Client: The target is a putative pterin-4-alpha-carbinolamine dehydratase: MTRVLGDAEIEDRMSGAEMRGWQREGSTLRRTVEAHDFPTVVRILEKIVVDTQKLNRCPDIDIRGGHVLHLTLHGDVGLTDVEVELAQRIELAAGSFVRGHA

The starting nanobody is: EVQLVESGGGVVQPGGSLRLSCAASGFTIEDYNMYWYRQAAGIERELIASILATGMKVYVDSVKGRFTISRDNSENTMYLQMNSLRAEDTGLYYCASKNVENYDADIFPDYWGQGTLVTVSS

Backbone model:
């Protein structure tokens, strides 16, 4: 059973470097990743999908202009440890490819 | 020995369709990320579609909605269904694979086929 996180707890979890670039809107977490090119977007997704299988949770994925990756994680009744952990794993997978280039 | 063999290329009129096949041996395609690349004259080889080991399909904008990547794990074969073909789709089409277990920073696949020629002529 996955516990719904309170606002203060979410704020604390999101203050870390591993959540930098993520934005919360109610029960959703959003991340936009500007990759160098389309192959880099694919590489990021390759890393992400391993984690989505492990956590049995998949973000909404939208690719714009061939190189801009929009990720959205939805909480069912609220954000839980699963959404936050997945966001952290995605940031680990994606952050090194795009930071310093925006 | 790992082999990737493309087939299904040919000459087709604009608006036509082709289905490319990539038969794999020496590995199980279900365990690999699989890719289609194309190379037009005077242009670097470009990634156009991939099917990840999880089954997720990803397309470059120029083929999205016209091309469909798929695989048949029982036949160890990947496909590219190409519809609404345009002159700019002309080129050599390569299949490629990358082992999910040997992931590294290099974005290039581990294995490549020899390519199959697609010509879209008016």
């Amino acid at each position: 059973m996955t516990r719904v996180l309170g606002d203060a707890e979410i704020e604390d979890r999101m203050s870390g470097a591993e959540m930098r670039g993520w934005q919360r809107e109610g029960s959703t977490l959003r991340r936009t990743v500007e990759a160098h090119d389309f192959p880099t977007v694919v590489r990021i997704l390759e890393k992400i999908v391993v984690d989505t299988q492990k956590l049995n949770r998949c973000p909404d994925i939208d690719i714009r202009g061939g190189h801009v990756l929009h990720l959205t994680l939805h909480g069912d009744v609220g954000l839980t440890d699963v959404e936050v952990e997945l966001a952290q794993r995605i940031e680990l997978a994606a952050g090194s490819f795009v930071r310093g280039h925006a | 020995e790992v082999q990737l063999v493309e087939s299904g290329g040919g000459v087709v009129q604009p608006g036509g369709s082709l289905r490319l096949s990539c038969a794999a041996s020496g590995f199980t395609i279900e365990d690999y990320n699989m890719y289609w690349y194309r190379q037009a004259a005077g242009i670097e080889r470009e990634l156009i579609a991939s099917i990840l080991a999880t089954g997720m399909k990803v397309y470059v904008d120029s083929v999205k909605g016209r091309f469909t990547i798929s695989r048949d794990n029982s036949e160890n074969t990947m496909y590219l269904q190409m519809n609404s073909l345009r002159a700019e789709d002309t080129g050599l089409y390569y299949c490629a694979s990358k082992n999910v277990e040997n992931y590294d920073a290099d974005i290039f696949p581990d294995y490549w086929g020899q390519g199959t020629l697609v010509t879209v002529s008016s």

Consultant: All structures and binding outcomes here are computed rather than measured.

Client: Numbering sequentially along each chain, what is the impact of Val58Phe, in the binder's CDR2?

Consultant: Predicted binding strength decreases. Neither the start nor this bulkier mutant has a reliable pose, so contacts cannot explain why.

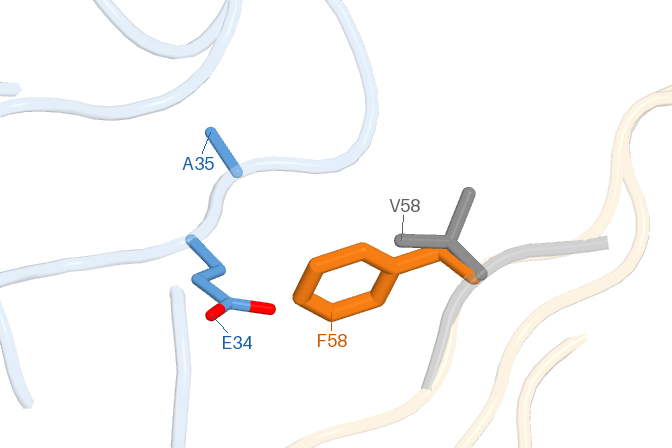
Val58Phe near target Glu34 and Ala35, with the earlier binder overlaid on the mutant's pose (old side chain gray, new orange, target residues blue). The close-ups each come from a single predicted structure, whose polar contacts are dashed; the text goes by what most predictions agree on, which may be fewer bonds.

Client: Would Asn33Lys in CDR1, Val58Met in CDR2 and Tyr103Gln in CDR3 together bind any differently from the start?

Consultant: Yes, more weakly, by prediction. The placement remains uncertain, and no single mutation can be blamed.

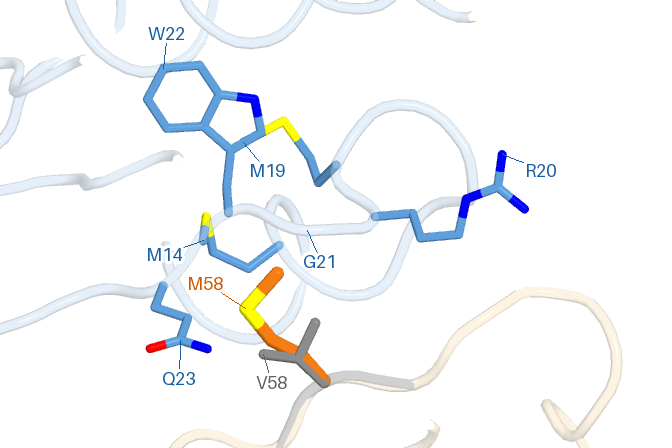
Val58Met near target Met19, Arg20 and Trp22, with the earlier binder overlaid on the mutant's pose.

Client: How do you rate Thr54Leu with Val58Met, both in CDR2?

Consultant: Most likely negative for predicted affinity. Two larger hydrophobic side chains still give no dependable pose.

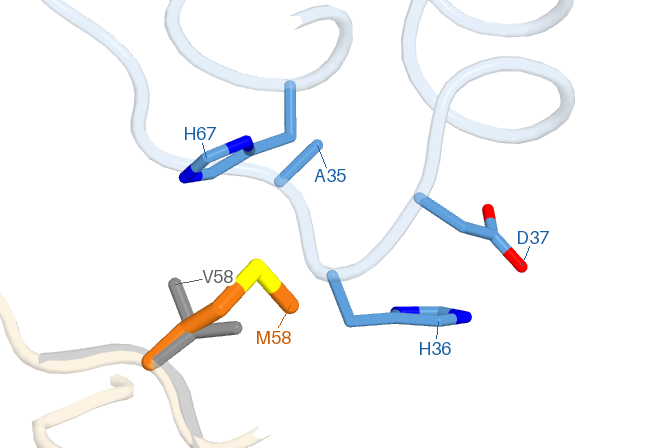
Val58Met near target His36, Asp37 and His67, with the earlier binder overlaid on the mutant's pose.

Client: What does Tyr103Glu do, replacing a CDR3 ring with an acid?

Consultant: Computed binding strength decreases, with no trustworthy contacts to interpret. The start remains the current lead.

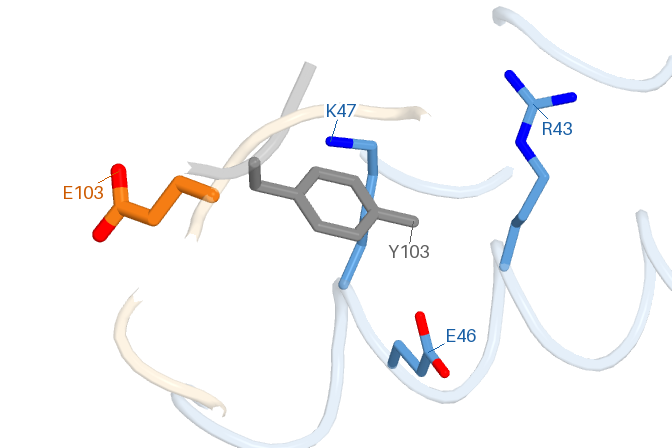
Tyr103Glu with target Arg43, Glu46 and Lys47.

Client: Would Leu52Phe, in CDR2, change binding?

Consultant: Yes, this mutant is predicted to bind more strongly and becomes the current lead. It has a credible pose, with Phe52 lying against Val42, Leu45, Glu46 and Val49 on a target helix. The broad ring probably covers this largely hydrophobic patch better than leucine can.

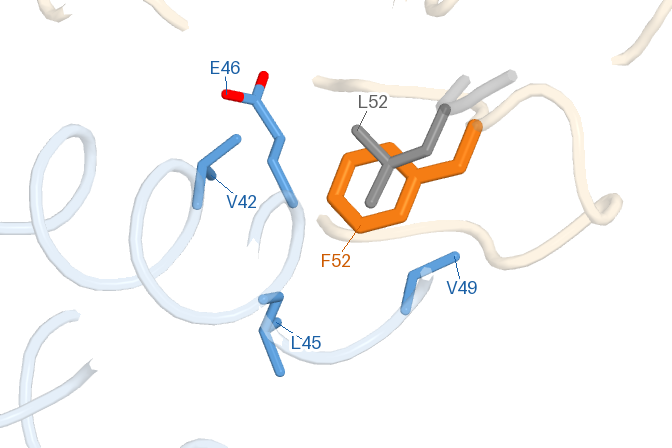
Leu52Phe with target Val42, Leu45, Glu46 and Val49.

Client: In that lead, Tyr103 rests against target Lys47. Is Tyr103Gln positive, negative or null?

Consultant: Most likely null for predicted affinity, so tyrosine stays. Glutamine only grazes target Lys47 and Val50, suggesting that the ring's packing adds little.

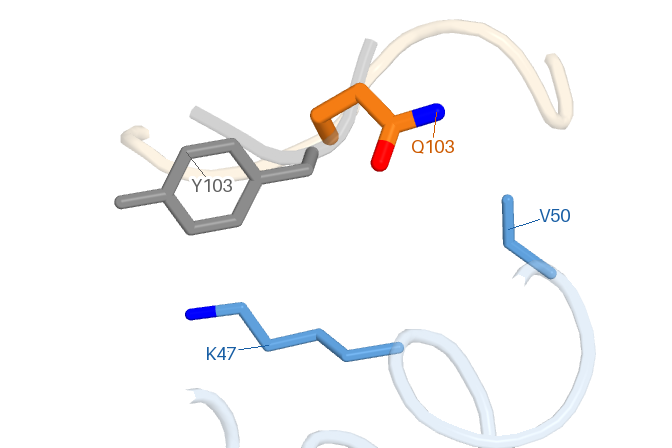
Tyr103Gln with target Lys47 and Val50.

Client: Val58 sits against target Phe38 and Leu45. What is the impact of Val58Trp?

Consultant: Predicted binding strength falls sharply, and the binder can no longer be placed reliably. Tryptophan is hydrophobic too, but probably too large for the space valine fills.

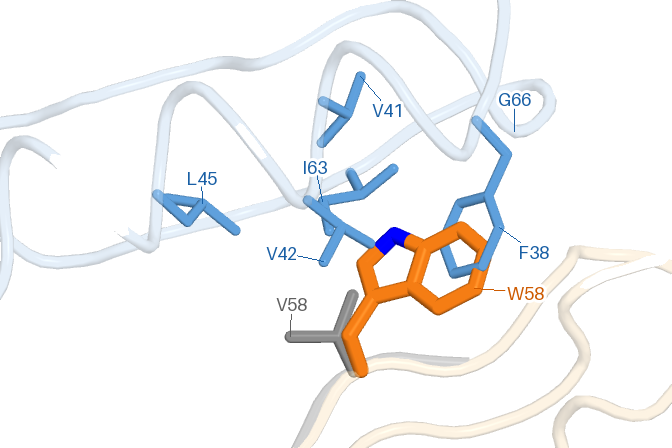
Val58Trp overlaid on the lead's pose, with target Phe38, Val42, Leu45 and Ile63.

Client: In CDR3, Lys98 forms a salt bridge with target Glu46, while Pro109 has no lasting contact. Would Lys98Arg with Pro109Ala bind differently?

Consultant: Yes, more strongly in the predictions, and both join Phe52 in the current lead. Arg98 lies against target Arg43 despite their like charges, and binder Asn33 gains contact with target Glu46. Ala109 makes no steady contact. Flat arginine groups can stack, and removing proline may relax the loop, but neither mutation can be credited alone.

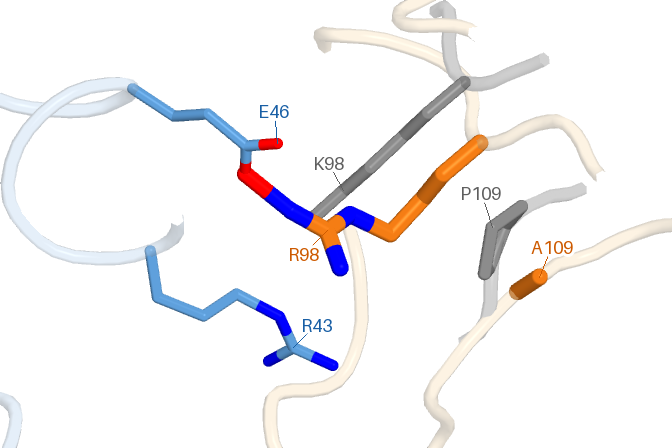
Lys98Arg and Pro109Ala with target Arg43 and Glu46.

Client: Thr54 contacts target Val49 and Gln53. How does Thr54Val rate?

Consultant: Null for modelled affinity, most likely, so it is not kept. The similarly shaped valine meets the same two residues, which suggests threonine's hydroxyl contributes little.

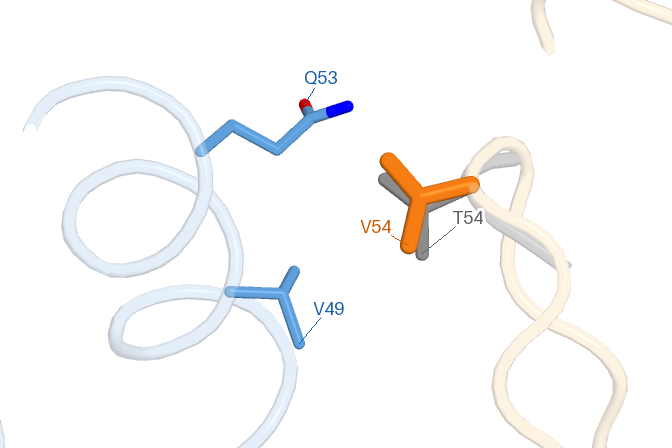
Thr54Val with target Val49 and Gln53.

Client: In CDR3, Ile107 has a backbone hydrogen bond to target Arg43, which Phe108 just brushes. What happens with Thr54Asn, Ile107Ala and Phe108Asn together?

Consultant: Predicted binding strength increases greatly, and all three enter the current lead. Asn54 keeps target Val49 and trades the Gln53 contact for a hydrogen bond to Thr52. Ala107 retains the backbone bond, while Asn108 has no steady partner.

Elsewhere, binder Tyr35 gains packing against target Val42, and binder Met56 against Leu45 and Cys58. Binder Asn33, Val58 and Asp61 respectively lose packing with target Glu46, packing with Leu45 and a hydrogen bond to the Gly65 backbone. The Asn54 amide may help reseat the binder, though its effect is not isolated.

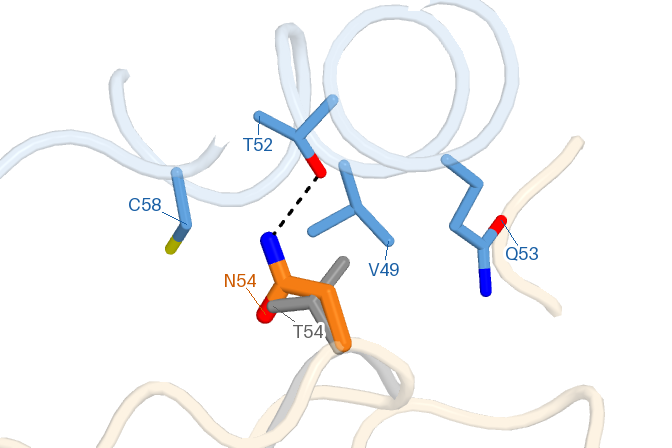
Thr54Asn with target Val49, Thr52, Gln53 and Cys58, with the earlier binder overlaid on the mutant's pose.

Client: Tyr59 in CDR2 skims target Phe38, and Ala105 in CDR3 skims Arg43 and Phe97. Would Tyr59Asn with Ala105Gln bind differently?

Consultant: No, predicted binding is essentially the same, and the current lead stands. Asn59 still skims target Phe38, and Gln105 lightly touches Lys47 and Phe97. Both positions seem peripheral.

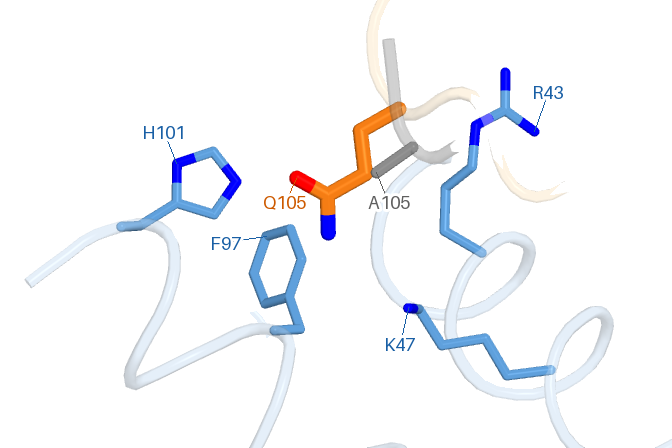
Ala105Gln with target Arg43, Lys47, Phe97 and His101.

Client: Asn33 now only brushes target Glu46 and Val49, while Phe52 covers its helical patch. How do you rate Asn33Leu with Phe52Leu?

Consultant: Most likely strongly negative for predicted affinity. Leu33 contacts target Glu46, and binder Tyr103 gains a hydrogen bond to it, but Leu52 does not reach Val42. Binder Tyr35 also loses target Val42, Asn54 its bond to Thr52, and Met56 its contact with Leu45. Losing the ring is the likely cause, given the earlier Leu52Phe result, although Leu33 may contribute.

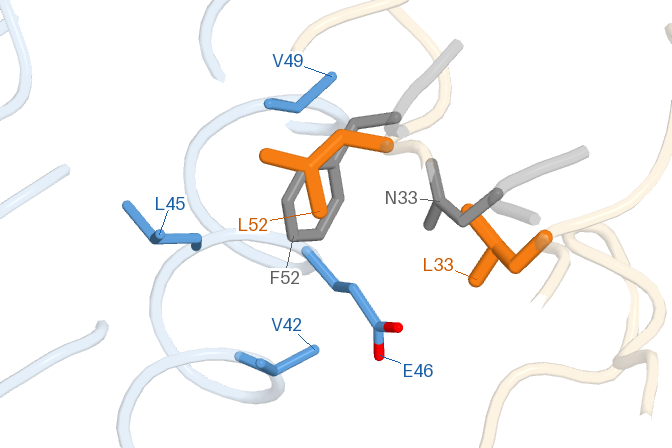
Phe52Leu and Asn33Leu with target Val42, Leu45, Glu46 and Val49.

Client: Asn108 has no regular contact. What is the impact of reverting it with Asn108Phe?

Consultant: Computed binding strength is essentially unaffected, and Asn108 stays. The ring only grazes target Arg43. The earlier triple mutant therefore probably owes its gain to Thr54Asn, Ile107Ala or both.

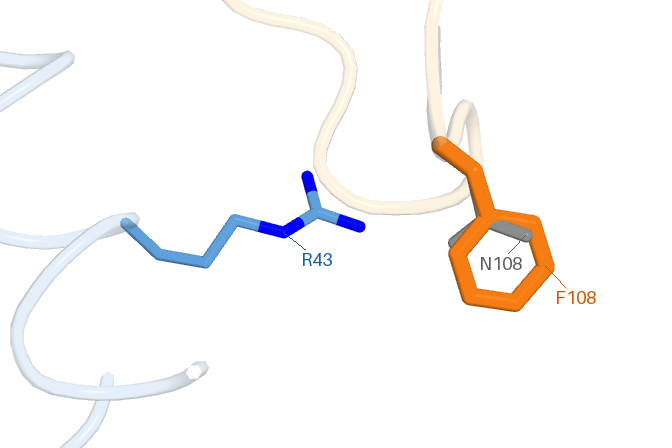
Asn108Phe with target Arg43.

Client: Ala53 in CDR2 brushes target Val49 and Gln53. Val58 now rests against target Phe38 and Ile63, and Arg98 forms a salt bridge with Glu46 while staying near Arg43. Would Ala53Asp, Val58Met and Arg98Phe together change binding?

Consultant: Yes, it is predicted to be far weaker, with no reliable pose. A charge beside the hydrophobic patch, crowding at 58 and the lost salt bridge are all plausible causes, but this mutant cannot separate them.

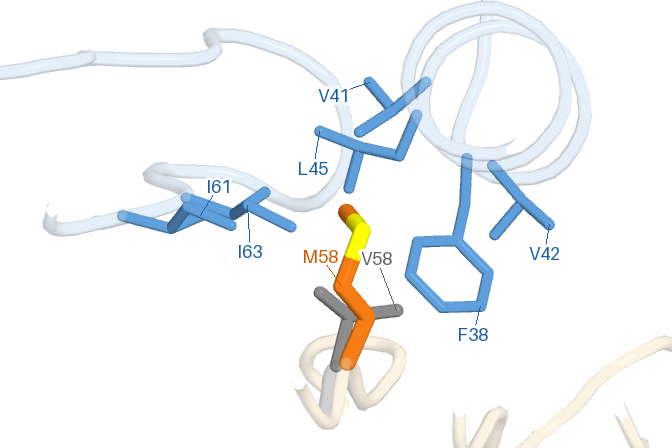
Val58Met overlaid on the lead's pose, with target Phe38, Leu45, Ile61 and Ile63.

Client: How does Ala105Tyr rate, given alanine's slight contact with target Arg43 and Phe97?

Consultant: Most likely null for predicted affinity, so alanine stays. Tyrosine settles against target Arg43 and Lys47, but covering these flexible, charged side chains apparently earns little.

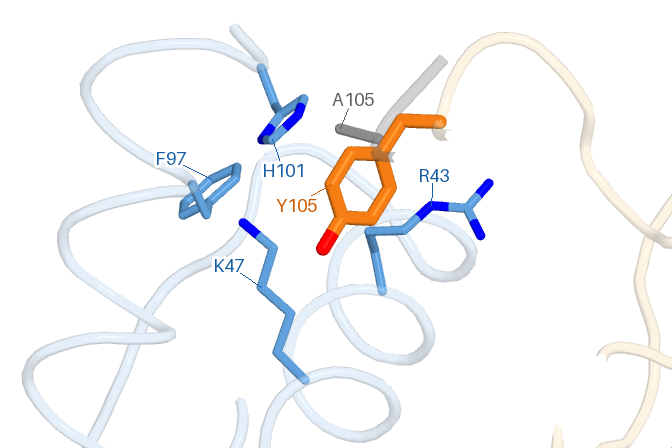
Ala105Tyr with target Arg43, Lys47, Phe97 and His101.

Client: Tyr59 skims target Phe38, and Arg98 pairs with target Glu46. What do Tyr59Ser and Arg98Glu do?

Consultant: Predicted binding strength drops steeply, and the pose changes. Ser59 makes a backbone hydrogen bond to target Asn56, and Glu98 forms salt bridges with target Lys54 and Arg89. Repulsion from Glu46 may disfavor the original placement, though Ser59 could share the blame. New salt bridges need not mean a better design.

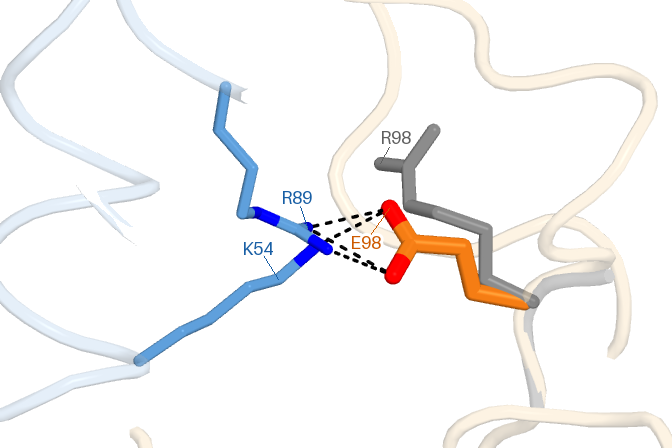
Arg98Glu with target Lys54 and Arg89, with the earlier binder overlaid on the mutant's pose.

Client: Tyr35 in CDR1 lies against target Val42 and hydrogen-bonds to Glu46. Would Tyr35Thr, with Tyr59Ile beside target Phe38, bind differently?

Consultant: No, essentially no differently in the predictions, so neither is kept. Thr35 just reaches target Glu46, and Ile59 skims Phe38. Binder Asn33 regains contact with target Glu46, while binder Lys64 loses its salt bridge to Asp62. Asn33 may compensate, but the contacts do not fully explain this tolerance.

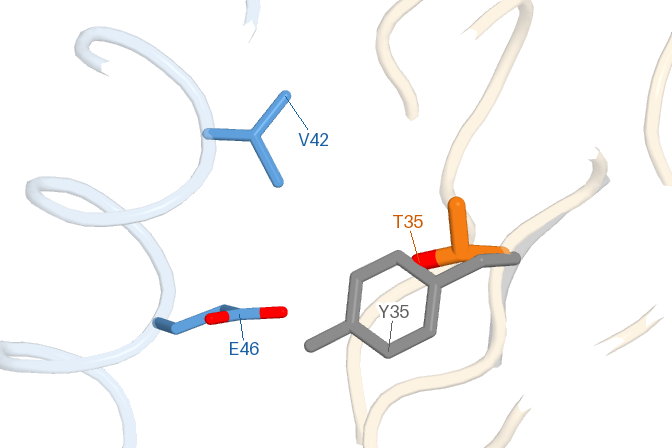
Tyr35Thr with target Val42 and Glu46.

Client: Which design is best overall?

Consultant: The current lead, carrying Leu52Phe, Thr54Asn, Lys98Arg, Ile107Ala, Phe108Asn and Pro109Ala. It is predicted to bind far better than the start, with a confidently modelled interface.

Its sequence is: EVQLVESGGGVVQPGGSLRLSCAASGFTIEDYNMYWYRQAAGIERELIASIFANGMKVYVDSVKGRFTISRDNSENTMYLQMNSLRAEDTGLYYCASRNVENYDADANADYWGQGTLVTVSS

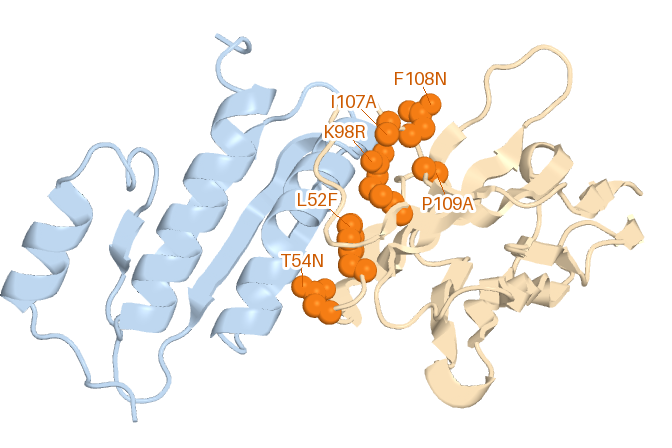
The final complex, with the target pale blue, the binder pale orange and side chains that differ from the start as orange spheres.

Client: What does this target want from a binder?

Consultant: The predictions favor well-fitted hydrophobic cover of the target's helical face from Phe38 to Val50. The clearest preference is for phenylalanine over leucine at binder position 52. Compact Val58 suits the space by target Phe38 and Ile63, while binder Met56, Val100 and the framework's Leu47 and Val60 extend the cover.

Around that core, they favor a design with Asn54 hydrogen-bonding to target Thr52, a positive side chain at 98 near Glu46, and backbone bonds from binder positions 104 and 107 to Arg43. The support for Asn54, Arg98 and Ala107 comes from combined mutations. Binder positions 105 and 108 tolerate the changes tried, and 35, 59 and 103 tolerate at least some.

The predictions argue against losing the ring at 52, enlarging 58 and, probably, removing or reversing the charge at 98.